Fitting a nanobody to a glutaredoxin surface

A binder for this site faces a mixed chemical problem. Exposed tryptophans and a proline offer greasy surfaces to cover, but they lie among charged side chains and open backbone groups, which are costly to bury without a polar partner. The target was a glutaredoxin domain-containing protein from Saccharomycetales, and the binder was a 120-residue nanobody. All structures here were computed, and every effect on binding is a judgment from a model's view of the interface, with nothing measured.

The target sequence: MSKEYIERAQGLINRHPYLMLSKSWCPDCHYTYEIWNQYNVKEKVHIIELDKFEDQNEADELEKAFTEIAGRKWVPTIFFNGKILGTEEDLKAWTKEGKLTEIFKDSNLIN

The starting nanobody: QVQLVETGGGLVQAGGSLRLSCAASGNIDDDTVLGWFRQAPGKQRELVAAINGKGRAVYADSVKGRFTISRDNTKGSVYLQMNSLKPEDTAVYYCAAGSQRPESAGFMYWGRGTQVTVSS

In silico complex, binder last:
């Protein structure tokens, strides 16, 4: 794992308060896009669509770096305020529990 | 390694229906996404529909309500039922496979494609 790509991935996580690692053809990623749209926050989330990179070697190295930081090999993976939030499974569970709005408020994604 | 073979393309009148089939062989698991892309002459290849092993599907806006993707995990097959076909649906349709796990970013296996032509 290149230190350069670890530093770059952490830089992205720190620079963007709301970050999502994604693939544009992934159904679970699109479920997450629908949640961003439902809360009218899609413009606040920096979405990295790995399949859209022109340089796929760069995308592979960056994905490995995000995997190391997150401790999990998955898309979608979501980071809020410099910390891992979770995946689509966490969003679905919090919706079922009635907690998702509170989590978004606590993270300053919404008022 | 995954191999993908499409069947079911052809010529159909506007308003008609077609069913595309794709046989997938090799290592297919629940985290493998199977799907259909299409490319019309002079246009970029675009996603039509995709489905994961849990059955969650996504559709392009232009085909919602008209097309249905389904998956048979026991046969390793994915299907695209296309109803209410329009001339703008004319394209080569490609079966594709990829993974939600980040072992290979942007990695997709592709079939050879099957022509769908919708005449007015």
């Amino acid at each position: 794992m290149s230190k350069e790509y670890i530093e770059r991935a952490q830089g992205l996580i720190n620079r963007h308060p709301y970050l999502m690692l994604s693939k544009s053809w992934c159904p679970d990623c699109h479920y997450t896009y629908e949640i961003w749209n439902q809360y009218n926050v899609k413009e606040k989330v920096h979405i990295i669509e790995l399949d859209k990179f022109e340089d796929q070697n760069e995308a592979d190295e960056l994905e490995k770096a995000f995997t190391e930081i997150a401790g999990r090999k998955w898309v979608p993976t979501i980071f809020f305020n410099g910390k891992i939030l979770g995946t689509e499974e966490d969003l679905k569970a919090w919706t079922k529990e009635g907690k998702l709005t509170e989590i978004f408020k606590d993270s300053n994604l919404i008022n | 390694q995954v191999q993908l073979v499409e069947t079911g393309g052809g010529l159909v009148q506007a308003g008609g229906s077609l069913r595309l089939s794709c046989a997938a062989s090799g290592n297919i698991d629940d985290d493998t996404v199977l799907g259909w892309f299409r490319q019309a002459p002079g246009k970029q290849r675009e996603l039509v529909a995709a489905i994961n092993g849990k059955g969650r599907a996504v559709y392009a806006d232009s085909v919602k309500g008209r097309f249905t993707i389904s998956r048979d995990n026991t046969k390793g097959s994915v299907y695209l039922q296309m109803n209410s076909l329009k001339p703008e649906d004319t394209a080569v349709y490609y079966c594709a496979a990829g993974s939600q796990r980040p072992e290979s970013a942007g990695f997709m296996y592709w079939g050879r494609g099957t022509q769908v032509t919708v005449s007015s």

Positions are numbered straight along each chain, with no antibody numbering scheme. Each step made one edit to the running best, beginning with the starting nanobody.

The first step changed V to L at position 58, in the binder's CDR2 loop, where valine rested against the target's P27 and H30. With this edit, the binder was predicted to bind more avidly. Leucine kept those contacts and also reached the target's W25, so its extra length probably covered more of a nonpolar patch. The edit was carried forward.

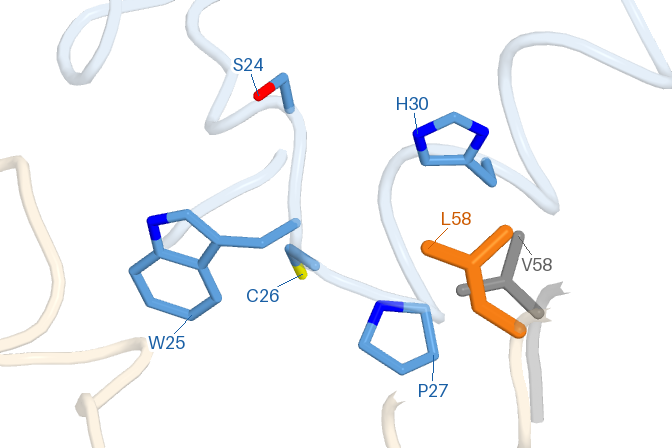
V to L at position 58 beside target W25, P27 and H30, with the old side chain gray, the new one orange and target residues blue. Here and below, any dashes link polar atoms that lie close in one sampled model; the description keeps to bonds found in a majority of the models.

Next came Q to Y at position 100, in CDR3. Glutamine lay against the target's C26, D28, W74 and V75, hydrogen bonding to D28 and, through both side chain and backbone, to the backbone of V75. The modelled interface after this edit was plausibly far less stable. Tyrosine touched target W25, W74 and V75 but made none of those hydrogen bonds, and the binder's K54 lost its salt bridges to target D28 and E88. The ring apparently could not replace a well-placed amide, and glutamine stayed.

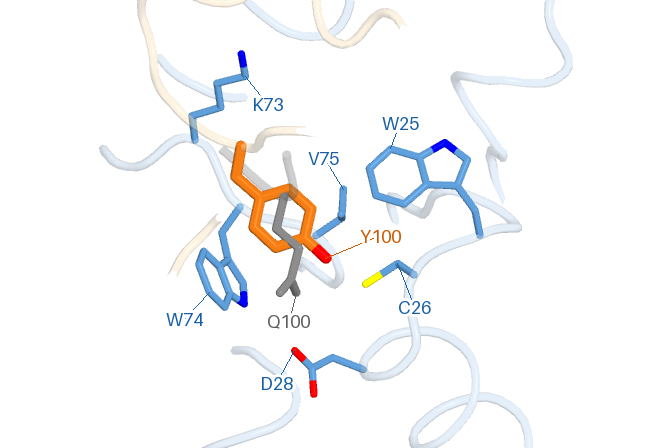
Q to Y at position 100, with target W25, C26, D28, W74 and V75.

The third step changed K to N at position 54, a CDR2 lysine that formed salt bridges with the target's D28, E88 and E89. If tested, this variant should come out behind the running best. Asparagine found no lasting contact, presumably lacking both the reach and the charge for that acidic cluster. Lysine was retained.

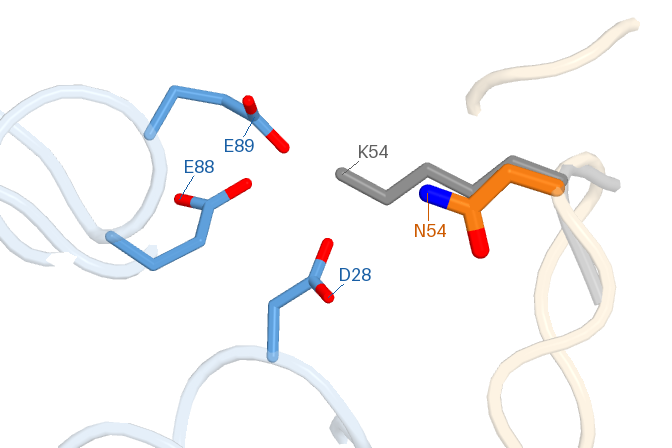
K to N at position 54, with target D28, E88 and E89.

Then came G to I at position 98, where the CDR3 glycine only grazed the target's W25. Swapping in isoleucine was predicted to leave a weaker binder. It did settle against W25, but the binder's L47 lost that tryptophan, its S99 lost a backbone hydrogen bond to target K23, and its Q100 moved off target C26 while picking up W25. The added bulk seems to have displaced its neighbours, and the edit was dropped.

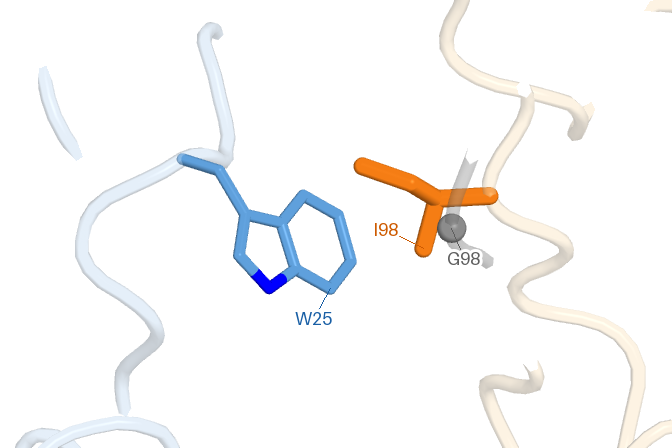
G to I at position 98, with target W25.

The following step tried G to V at position 98, putting a smaller branched residue in place of the same glycine beside target W25. This variant was also predicted to bind less strongly. Valine touched W25, but the binder shifted on the target, and its L47, S99 and Q100 gave up the same contacts as before. Together the two edits suggested little room for a branched side chain, so glycine remained.

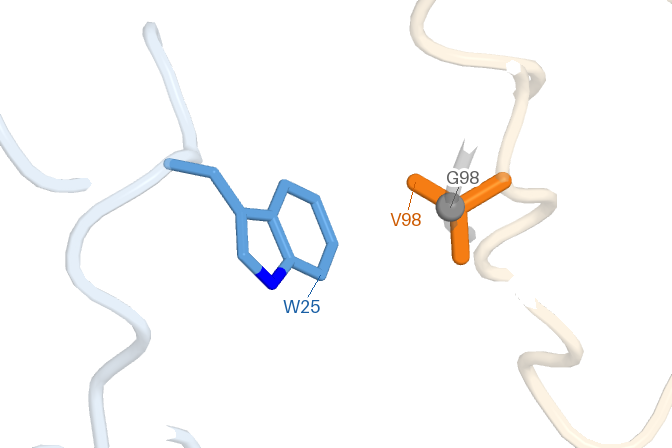
G to V at position 98, with target W25.

The sixth step changed A to G at position 105, in CDR3. Alanine leaned on the target's L50, and its backbone hydrogen bonded to target D60. Introducing glycine left the predicted affinity about where it was. Those contacts gave way to a backbone hydrogen bond with target K23, perhaps an even trade. The running best did not change.

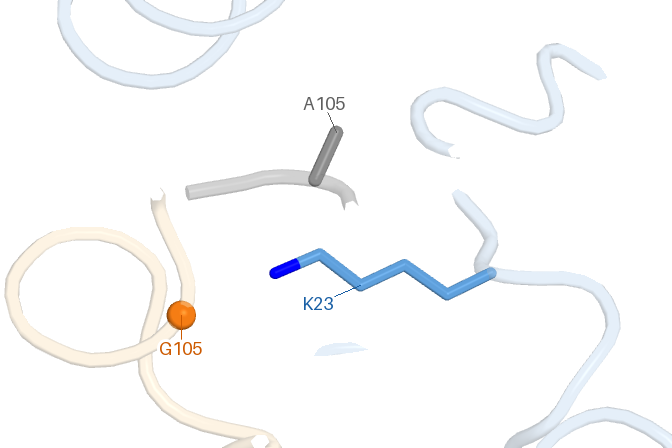
A to G at position 105, with target K23 and the old binder overlaid on the new pose.

Next door, the edit was S to T at position 104, whose backbone hydrogen bonded to the target's K23. With threonine, the binder was expected to bind much as before. The new residue only brushed target D60, and the binder's L47 slipped off target W25. These losses seemed to cost little, for reasons the contacts did not reveal, and serine stayed.

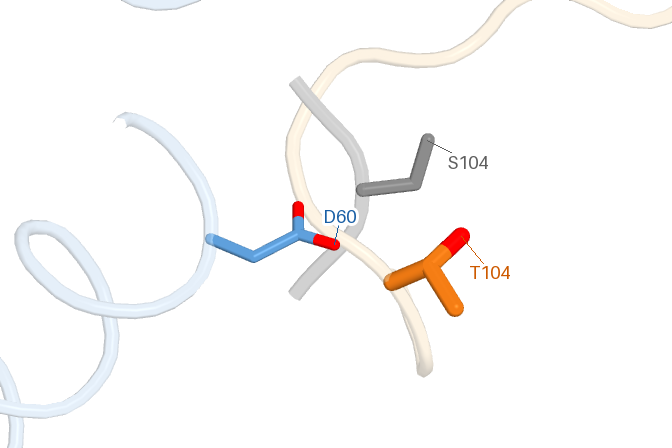
S to T at position 104, with target D60.

Back in CDR2 came A to I at position 57, where alanine made only glancing contact with the target's P27. The computed interface after this edit was plausibly about as stable as before. Isoleucine came no closer to real contact with P27, suggesting that its extra carbons had nothing to cover. It was not kept.

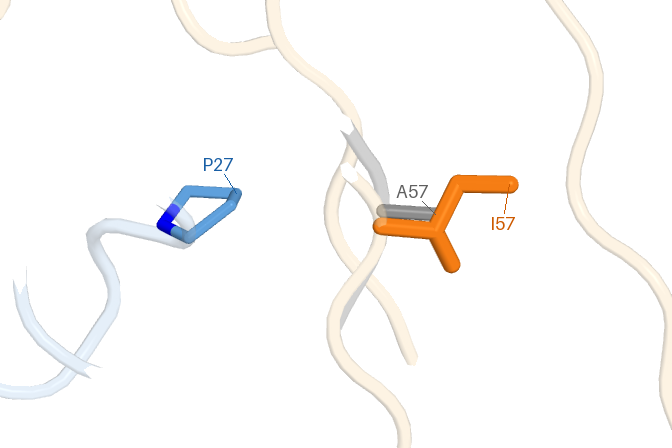
A to I at position 57, with target P27.

The ninth step changed A to L at position 105, replacing the alanine that touched target L50 and bonded through its backbone to D60. In a test, this variant should fall far behind the running best. Leucine held no stable contact, and a new backbone hydrogen bond from the binder's P102 to target K73 did not make up for it. Since glycine had been tolerated, this turn of the loop likely needed a small residue. Alanine remained.

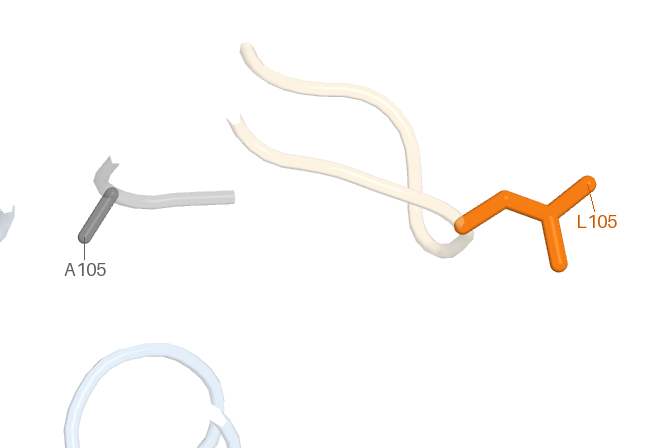
A to L at position 105, with the old binder overlaid on the new pose and no target residue near enough to draw.

Then came G to Q at position 106, a CDR3 glycine whose backbone hydrogen bonded to the target's Q56. Swapping in glutamine was expected to weaken binding. The hydrogen bond disappeared and no persistent contact replaced it, possibly because the loop adopted a less suitable shape. The edit was set aside.

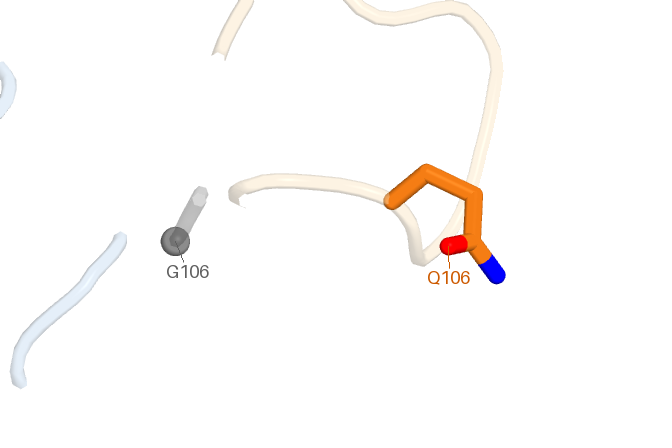
G to Q at position 106, with the old binder overlaid on the new pose and no target residue within drawing range.

The next edit was Q to H at position 100, again replacing the glutamine that linked target D28 and the V75 backbone. The histidine variant was predicted to bind less strongly. It lay against target W74 and V75 without those hydrogen bonds, while the binder's K54 lost its bridges to D28 and E88 and its S99 let go of target K23. Being polar was apparently not enough without glutamine's geometry, so the running best stood.

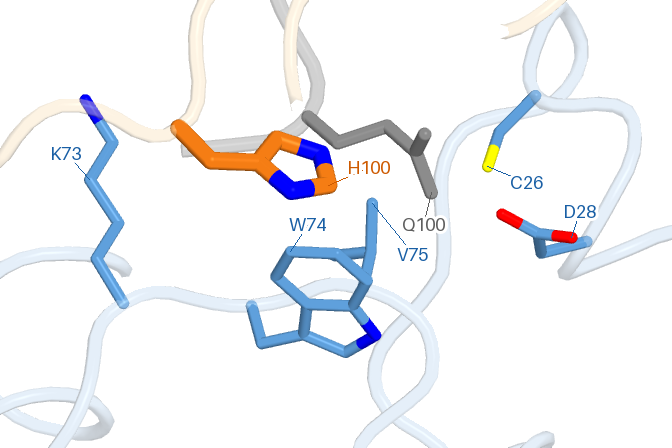
Q to H at position 100, with target C26, D28, W74 and V75.

The twelfth step changed N to I at position 52, a CDR2 asparagine hydrogen bonded to the target's D28. Introducing isoleucine sharply lowered the predicted affinity. No reliable pose emerged, so its contacts could not be read. A plausible cause was that a greasy side chain left the D28 carboxylate short of a partner. Asparagine was kept.

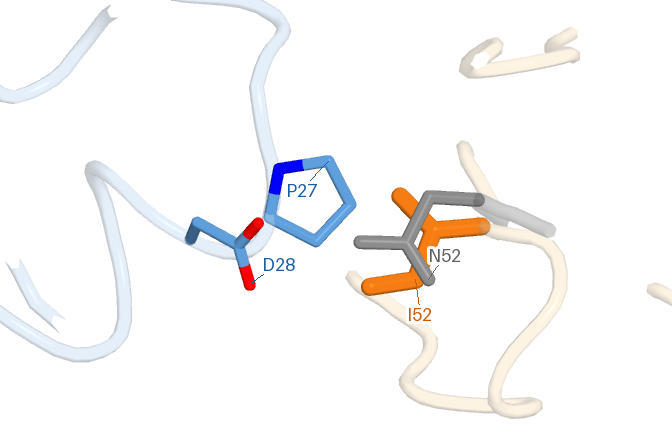
N to I at position 52, with target P27 and D28.

After that came F to M at position 107, where the CDR3 phenylalanine sat against the target's W25. With methionine, the binder was expected to hold the target more tightly. It touched the same tryptophan, so the contacts did not explain the gain, though a flexible chain might fit there more easily than a rigid ring. This became the running best.

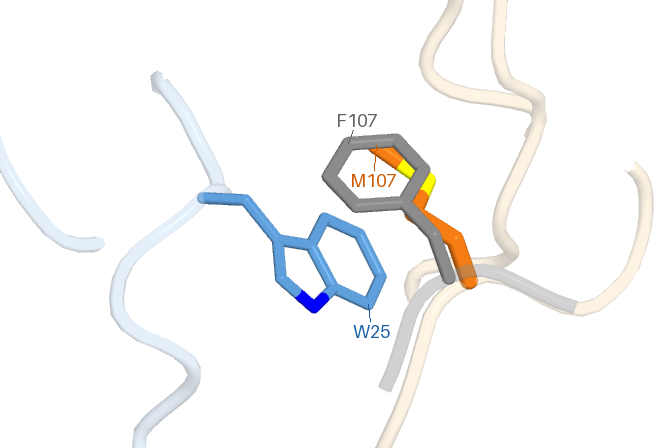
F to M at position 107, with target W25.

On that background came G to P at position 106, where glycine now only skimmed the target's W25, D51 and Q56. The modelled interface with proline was plausibly more stable. Proline made no lasting contact itself, but the binder's M107 gained target K23 and L50, and its framework F37 reached W25. Glutamine had also lacked contacts here and fared worse, albeit before M107 arrived, so the benefit may have come from proline's ring shaping the loop. The edit was carried forward.

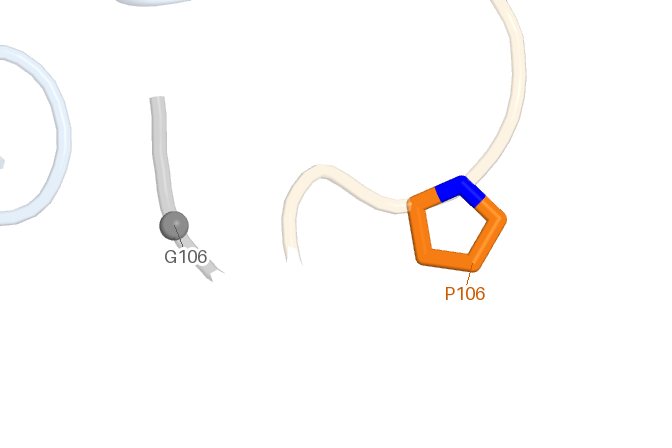
G to P at position 106, with the old binder overlaid on the new pose and no target residue close enough to show.

The fifteenth step changed R to S at position 101, a CDR3 arginine lying against the target's W74. If tested, it should come out ahead of the running best. Serine still touched W74, and the binder's P102 gained a backbone hydrogen bond to target K73, although its F37 left W25 and its Q100 no longer pressed against D28. Removing a long, positive side chain near K73 may have let the loop settle. Serine joined the running best.

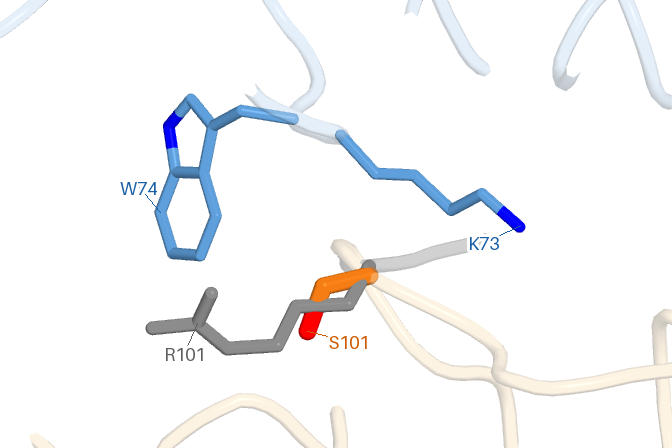
R to S at position 101, with target K73 and W74.

Next was N to T at position 52, replacing the asparagine that hydrogen bonded to target D28. Swapping in threonine was expected to leave a weaker binder. It rested on target P27 without the bond to D28, and the binder's K54 lost its salt bridges to D28 and E88. Like the isoleucine result, this suggested that the amide helped organize the polar contacts around D28. The edit was dropped.

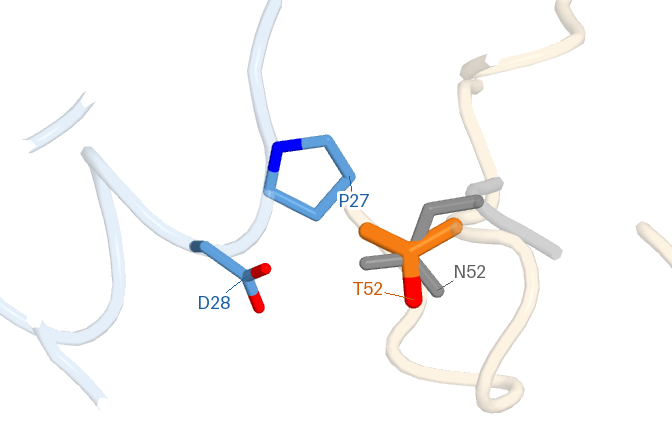
N to T at position 52, with target P27 and D28.

Then came Q to R at position 100, where glutamine touched target C26, W74 and V75 and still bonded to D28 and the V75 backbone. The arginine variant was predicted to bind far less strongly. It kept the packing and a hydrogen bond to the V75 backbone, and formed a salt bridge with D28. However, the backbone-to-backbone bond with V75 went, the binder's K54 lost its bridges to D28 and E88, and its R56 no longer lay against D28. Arginine seemed to disrupt the network it joined, and glutamine stayed.

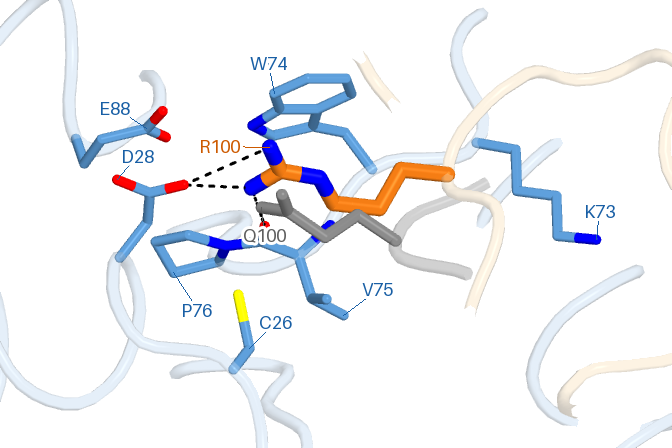
Q to R at position 100, with target C26, D28, W74, V75 and E88.

The best design overall combined V to L at position 58, R to S at position 101, G to P at position 106 and F to M at position 107. It was predicted to bind far better than the start, with a confidently modelled interface.

The final sequence: QVQLVETGGGLVQAGGSLRLSCAASGNIDDDTVLGWFRQAPGKQRELVAAINGKGRALYADSVKGRFTISRDNTKGSVYLQMNSLKPEDTAVYYCAAGSQSPESAPMMYWGRGTQVTVSS

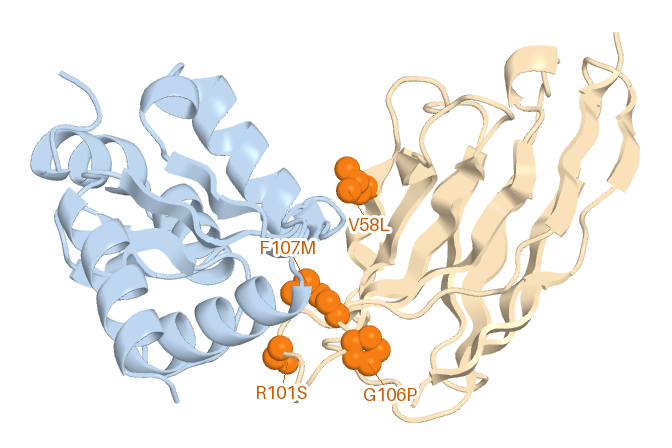
The whole final complex, with the target pale blue, the binder pale orange and the side chains that differ from the start as orange spheres.

The predictions favor a precise polar core around the target's D28. On the binder, that means asparagine at 52, lysine at 54 reaching across to target E88 and E89, and glutamine at 100 also bonding to the target's V75 backbone. Every replacement tried at these positions lowered predicted binding. The binder's R56 also paired with D28, though it was never varied.

Around that core, the predictions favor nonpolar cover, with leucine at 58 on target P27 and H30 and methionine at 107 against target K23, L50 and D51. The binder's untested V33, L47 and M108 covered target W25. In CDR3, the models prefer glycine at 98, serine over arginine at 101, a small residue at 105 and proline at 106. They disfavor branched side chains at 98, bulk at 105, and any new contact that comes at the expense of the hydrogen bonds and salt bridges around D28.